# Varying a nanobody against NusB

A glutamate in the last helix of NusB, a transcription antitermination protein from the Nitrospinae/Tectomicrobia group, offered a negative charge at the site explored here. Effects on binding were estimated from modeled structures, and neither has been tested experimentally.

Target sequence: MAENRKAGRELAFQILYHTDRIGSLTPEEVERYWRLHPADESSKLFADRLMVLVLEKDRQINDLLTEASASWSLERMDAVSRSILRLGVCEMYFIPDIPPAVTMDEAIRLAKRYGPENAPGFVNGILDRLYQEKTAV

Starting nanobody: EVQLVESGGGQVETGGSLRLSCQASGSTNRISRMAWFRQRPGKEREFVATIRRAVGDTTYGSSVKGRFTISRDNAKSTVYLQMNSLKPEDTAVYYCYAKTFSGESWGQGTQVTVSS

A model of the two together, with the target as the first chain:
Amino acid sequence: MAENRKAGRELAFQILYHTDRIGSLTPEEVERYWRLHPADESSKLFADRLMVLVLEKDRQINDLLTEASASWSLERMDAVSRSILRLGVCEMYFIPDIPPAVTMDEAIRLAKRYGPENAPGFVNGILDRLYQEKTAV
Amino acid sequence: EVQLVESGGGQVETGGSLRLSCQASGSTNRISRMAWFRQRPGKEREFVATIRRAVGDTTYGSSVKGRFTISRDNAKSTVYLQMNSLKPEDTAVYYCYAKTFSGESWGQGTQVTVSS
């Protein structure tokens, strides 16, 4: 079964936003979300792949965002931007078959659709900083 | 700002081992990676090893690969360089380095001397 990555990212974003708002990201909350919000299998395939990695790498993802966020703290960042950034960091650092340009373009798309007016530039800026550091020698 | 203090340098015989430490202070959660560089007598400063703070992946200079190991303890804001199978050509001042997204910091250096 081929995964639908664009739709899968949207589902993963929705789960991340939900768990952010309730203050609890656990495997149990993710499983509960799937039971309550059925999705087509191709979209769910990629969304599950992302959520497994986000759960596994949660500390590393948050550390990377703290390093790159300049004067902004993760706690003070709006929940939409924080969720998009966590998804983008997960893809960029832990899913090597996704080109970074795709990750950043998709983060901008989600930010335009769900976030405040300044979210696309903010999200792109942080992900670009992380990408430049990731590829530095 | 980030400040770096190296320790653990000294004199050791060829084939011996030594462990360097570098403790960071200040805005340590802003550090993206730490590294060791060295300056051998009459040579330019050269890269030895680096480790990324968040993900822990490492890269080594070709002359030390397989003999040196960089590691970190993020709770203590400290990076280590375990140096094994030391050779006289490893004699150098070893410098700790930290990179943030806004700049970089260097330690004062610690002398390592490997006698034949």

Numbering is sequential along each chain, not by an antibody scheme. That glutamate, target E133, formed salt bridges with nanobody R33 and R52, while target E67 paired with nanobody R53. Each variant was built from and compared with the template, the best design so far. Replacements are always in the nanobody.

## 1. R30→L, I31→V, S32→D

In CDR1, R30 hydrogen-bonded to the backbone of target T66 and A70, I31 grazed E67, and S32 hydrogen-bonded to E133. Computed binding fell sharply, and the variant could not be placed reliably. Aspartate may have been repelled by E133, though the replacements cannot be judged separately.

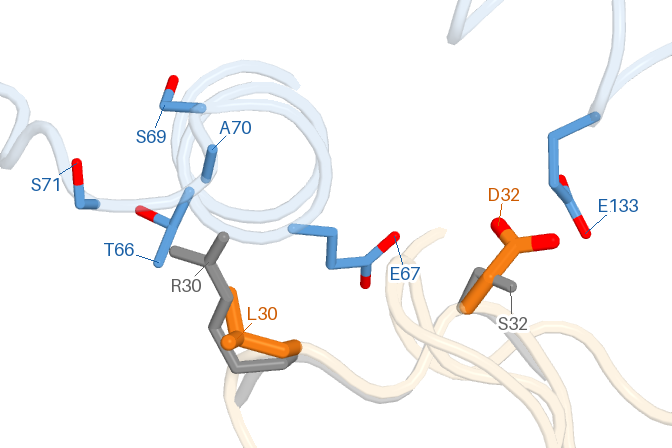
R30→L and S32→D laid onto the earlier pose near target T66, A70 and E133, with old side chains gray, new ones orange and target residues blue. In every panel, a dashed line is a polar contact in that particular model; a bond that most other predictions lack is treated as absent in the text.

## 2. S32→A

S32 both packed against and hydrogen-bonded to target E133. The variant was inferior by the score. Alanine kept the packing but has no hydroxyl, and in this template the lost hydrogen bond apparently went uncompensated.

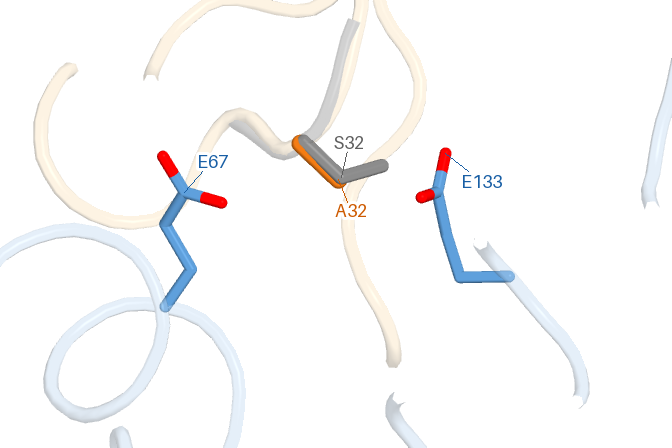
S32→A beside target E67 and E133.

## 3. V55→I

V55, in CDR2, rested on target F94. Computed binding stayed about level, so valine remained. Isoleucine, one carbon larger, also reached Q60 and Y93, suggesting that this partly aromatic patch had room for it but gave little in return.

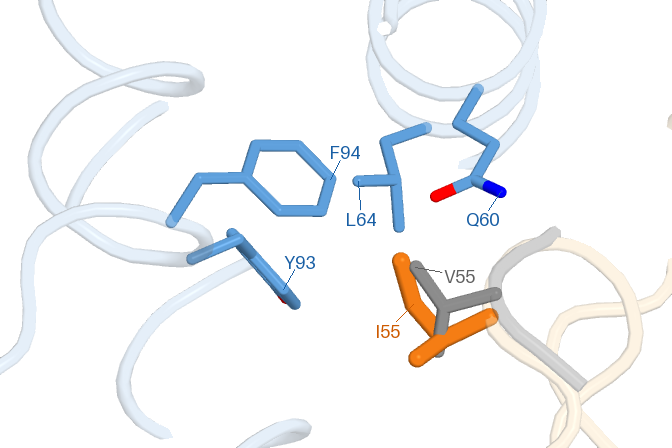
V55→I among target Q60, L64, Y93 and F94.

## 4. N29→S

N29, in CDR1, only brushed target T66 and E67. With serine, computed binding went down. The same faint contacts persisted, so they leave the decline unexplained.

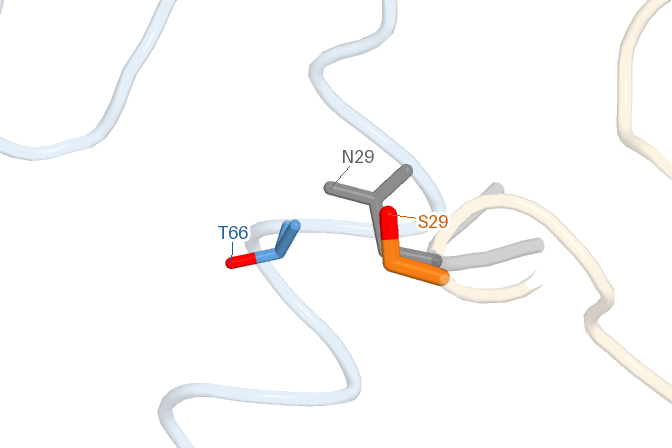
N29→S next to target T66.

## 5. V55→I, F101→H, S102→G

V55 lay against target F94. In CDR3, F101 packed against E67, A68, R129, L130 and E133, while S102 had no lasting target contact. Computed binding went up, and this variant became the template.

H101 kept most of the ring packing and added a hydrogen bond to E67. I55 touched Q60, L64 and Y93, and G102 made no stable contact. Nanobody R52 left target K134 for a salt bridge with E67 and a hydrogen bond to Y93, K99 gained packing against E133, and R53 lost its packing against E67.

A polar ring plausibly suits these charged surroundings better than phenylalanine. Since V55→I alone had been neutral, the gain probably involved CDR3, but no single replacement can be credited.

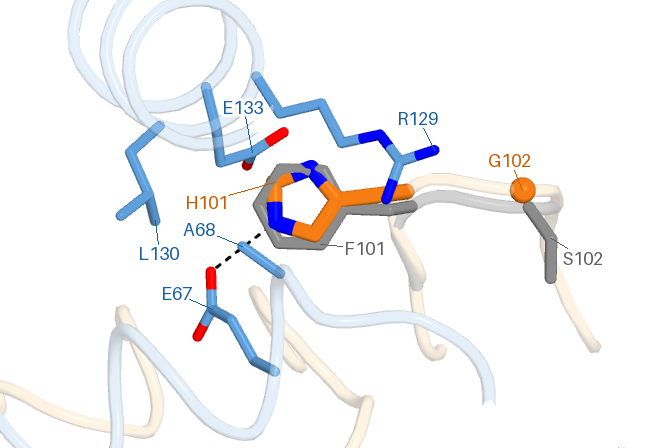
F101→H and S102→G with target E67, A68, R129, L130 and E133.

## 6. R30→Q

R30 packed against target A70 and hydrogen-bonded to its backbone. Glutamine proved inferior by the score. It preserved both interactions, and nanobody R52 gained packing against Y93, so the contacts do not account for the loss. Arginine's positive charge may matter near this acidic surface.

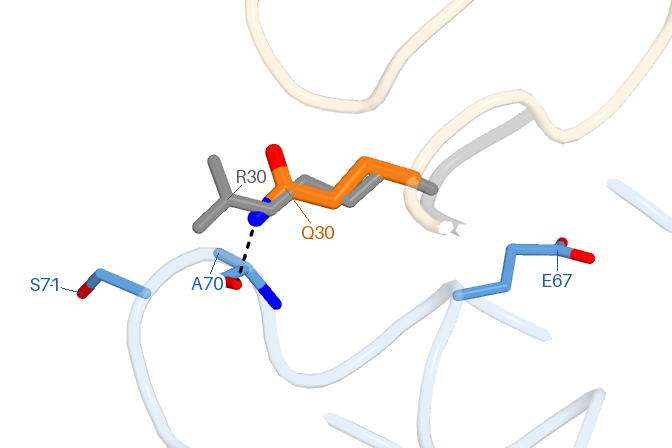
R30→Q near target E67, A70 and S71.

## 7. S32→E, R33→G, I55→L

S32 touched target E67 and hydrogen-bonded to E133. R33 bound E133 through a salt bridge and a backbone hydrogen bond, and I55 lay against Q60, L64 and Y93. Computed binding dropped steeply, with no dependable pose. Adding an acid while removing a base probably worked against the target's glutamates, though leucine's share is unknown.

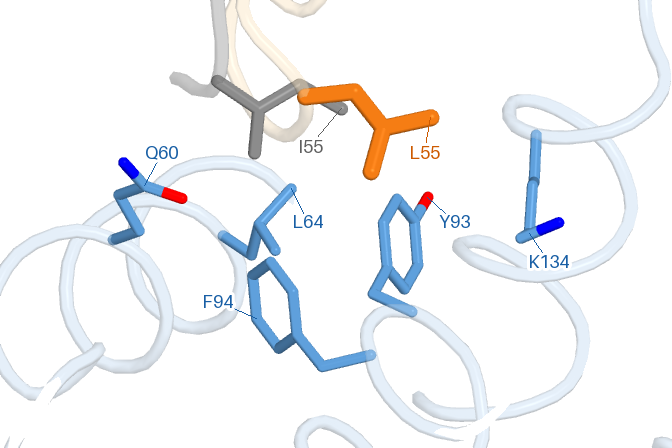
I55→L laid onto the earlier pose among target Q60, L64, Y93 and F94.

## 8. R30→I

The template's R30 met target A70 through packing and a backbone hydrogen bond. Computed binding declined. Isoleucine retained only the packing. Because glutamine had kept the hydrogen bond and also lost ground, arginine's charge or reach seems the likelier common explanation.

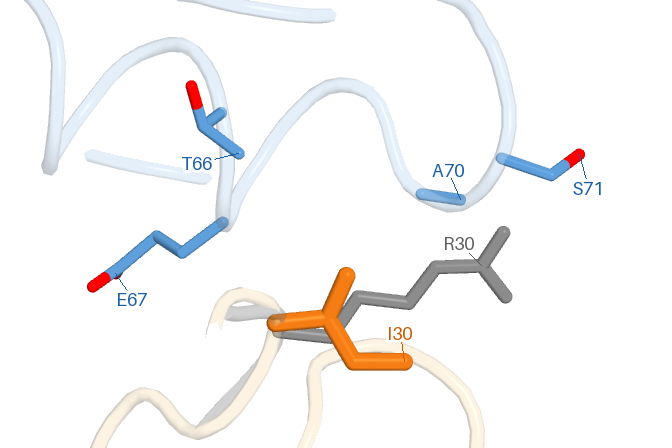
R30→I near target T66, E67, A70 and S71.

## 9. R53→K

In this template, R53 of CDR2 made only glancing contact with target D63 and E67. By the score, the lysine variant was inferior. K53 had no persistent contact. Nanobody A54 lost its packing against D63 and K99 against E133, although R52 gained packing against Y93. Arginine may have helped position the loops in a way that charge alone could not.

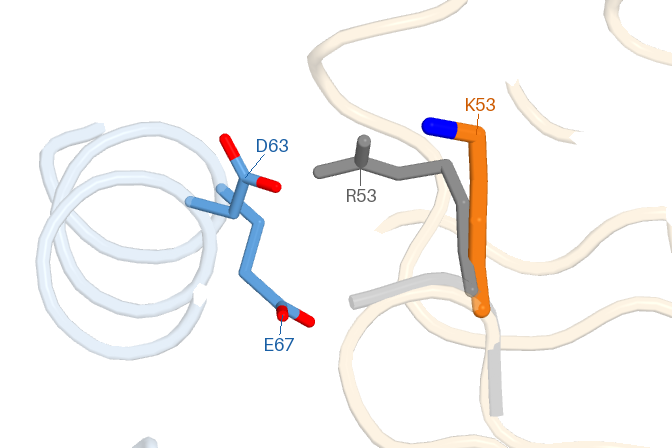
R53→K beside target D63 and E67.

## 10. R30→Q, S32→N, R53→F

R30 held the backbone of target A70, S32 hydrogen-bonded to E133, and R53 skimmed D63 and E67. Computed binding went down a long way. Q30 and F53 made no stable contact, and N32 touched only E67. Nanobody K99 and H101 lost their packing against E133, and H101 its hydrogen bond to E67. New contacts, including H101 with A70 and framework F47 with target V137, suggest a shifted pose that engaged the glutamates less well.

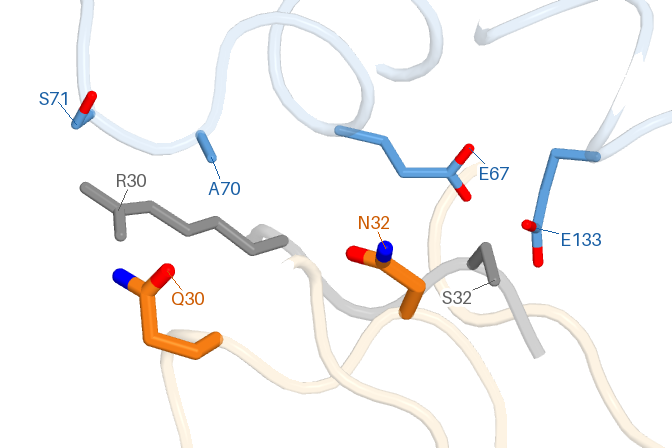
S32→N and R30→Q with target E67, A70, S71 and E133.

## 11. S32→N

S32 sat against target E67 and E133, hydrogen-bonding to the latter. This variant was far inferior by the score and yielded no trustworthy pose. Asparagine can also form hydrogen bonds, so its extra bulk between the glutamates is the more plausible problem.

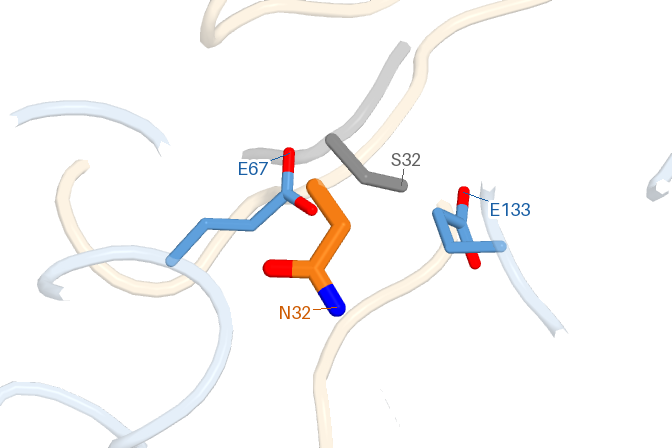
S32→N with target E67 and E133.

## 12. K99→N

K99, in CDR3, packed against target E133 and formed a salt bridge with it. Computed binding plunged, and the model gave no reliable placement. Shorter and uncharged, asparagine cannot make that salt bridge, which was probably an important anchor.

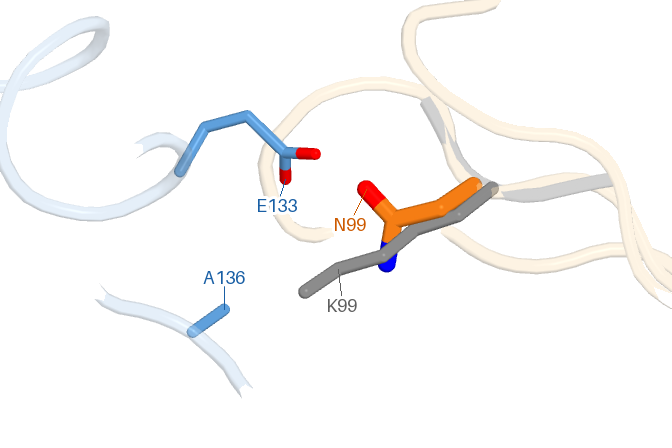
K99→N near target E133 and A136.

## 13. R52→H

R52 formed a salt bridge with target E67 and a hydrogen bond with Y93. Histidine left the design far inferior by the score, without a convincing pose. Its short, mostly neutral side chain probably could not link these partners as arginine had.

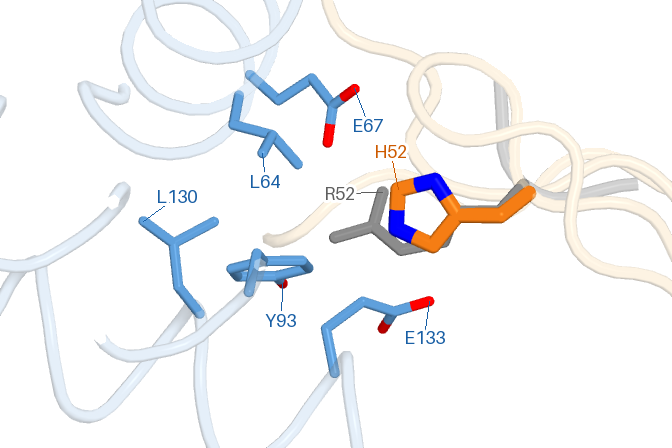
R52→H among target L64, E67, Y93, L130 and E133.

## 14. N29→Y, R53→K, H101→R

N29 rested on target T66, and R53 lightly touched D63 and E67. H101 hydrogen-bonded to E67 and packed against A68, R129 and E133. Computed binding went down heavily, and the pose was uncertain. R53→K had already been unfavorable alone. Tyrosine's bulk, or an arginine close to target R129, may have added to the cost.

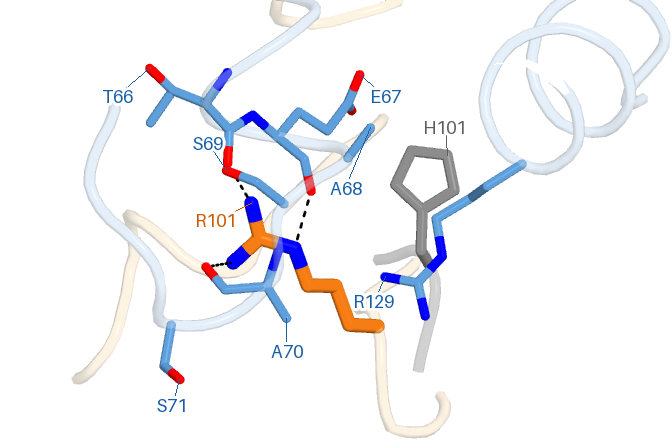
H101→R near target E67, A68 and R129.

## 15. S32→A

In the current template, S32 packed against target E67 as well as E133, and still hydrogen-bonded to E133. The variant was superior by the score and became the template. Alanine kept the packing on both glutamates without the hydrogen bond.

The same replacement had lowered computed binding in variant 2. With K99 now engaging E133, and R52 and H101 bonded to E67, the hydroxyl may have become dispensable and a small methyl group the better fit. A replacement rejected in one background can therefore deserve another test after its neighbors change.

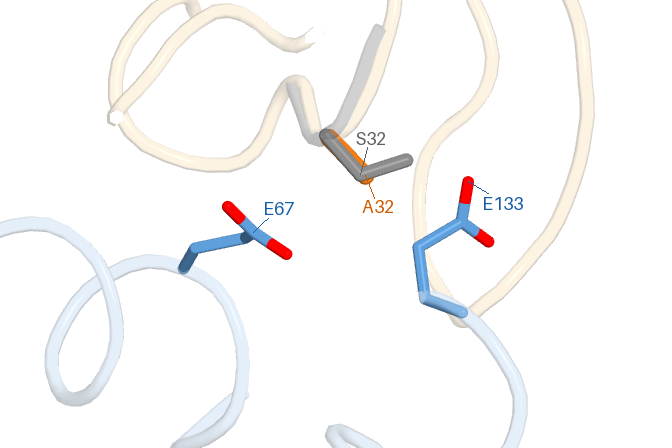
S32→A between target E67 and E133.

## 16. A32→R, R52→I, H101→Y

A32 touched target E67 and E133, R52 bonded to E67 and Y93, and H101 hydrogen-bonded to E67 while packing against A68, R129, L130 and E133. Computed binding fell drastically, leaving no credible pose. Crowding at positions 32 and 101 and the loss of R52's salt bridge could each have contributed.

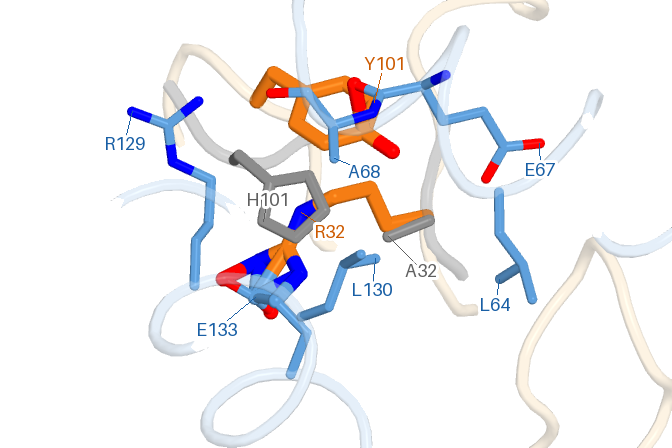
H101→Y and A32→R among target E67, A68, R129, L130 and E133.

## The final design and what NusB asks of a binder

Variant 15 was the best overall, carrying S32→A, V55→I, F101→H and S102→G. Its computed binding was far above that of the starting nanobody, and its interface was predicted with confidence.

Final nanobody: EVQLVESGGGQVETGGSLRLSCQASGSTNRIARMAWFRQRPGKEREFVATIRRAIGDTTYGSSVKGRFTISRDNAKSTVYLQMNSLKPEDTAVYYCYAKTHGGESWGQGTQVTVSS

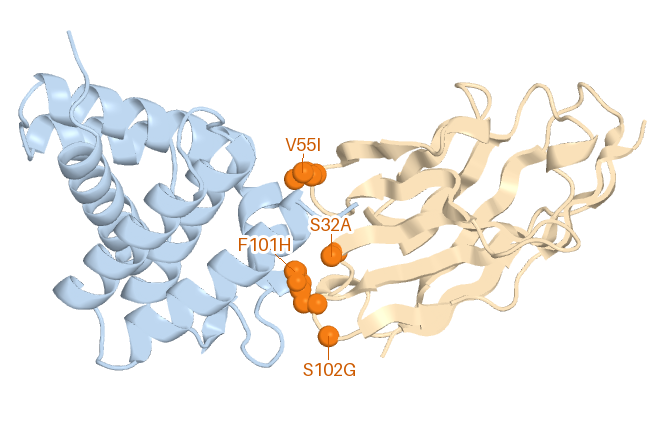
The final complex, with NusB pale blue, the nanobody pale orange and side chains that differ from the start as orange spheres.

The predictions favor long, positively charged side chains around the target's glutamates: nanobody R33 and K99 at E133, and R52 at E67 and Y93. They also favor a small residue at 32, with alanine preferred in the final background. Histidine at 101 supplied both ring packing and a hydrogen bond to E67, although it was introduced only alongside I55 and G102.

Around this core, the models favor arginine at 30 against target A70, and keeping N29 and R53 despite their modest contacts. A54 packed against target D63 and L64, while position 55 accepted valine or isoleucine on the neighboring aromatic patch. The predictions argue against larger or acidic residues at 32, against shortening and neutralizing R52 or K99, and against assuming that lysine can stand in for arginine.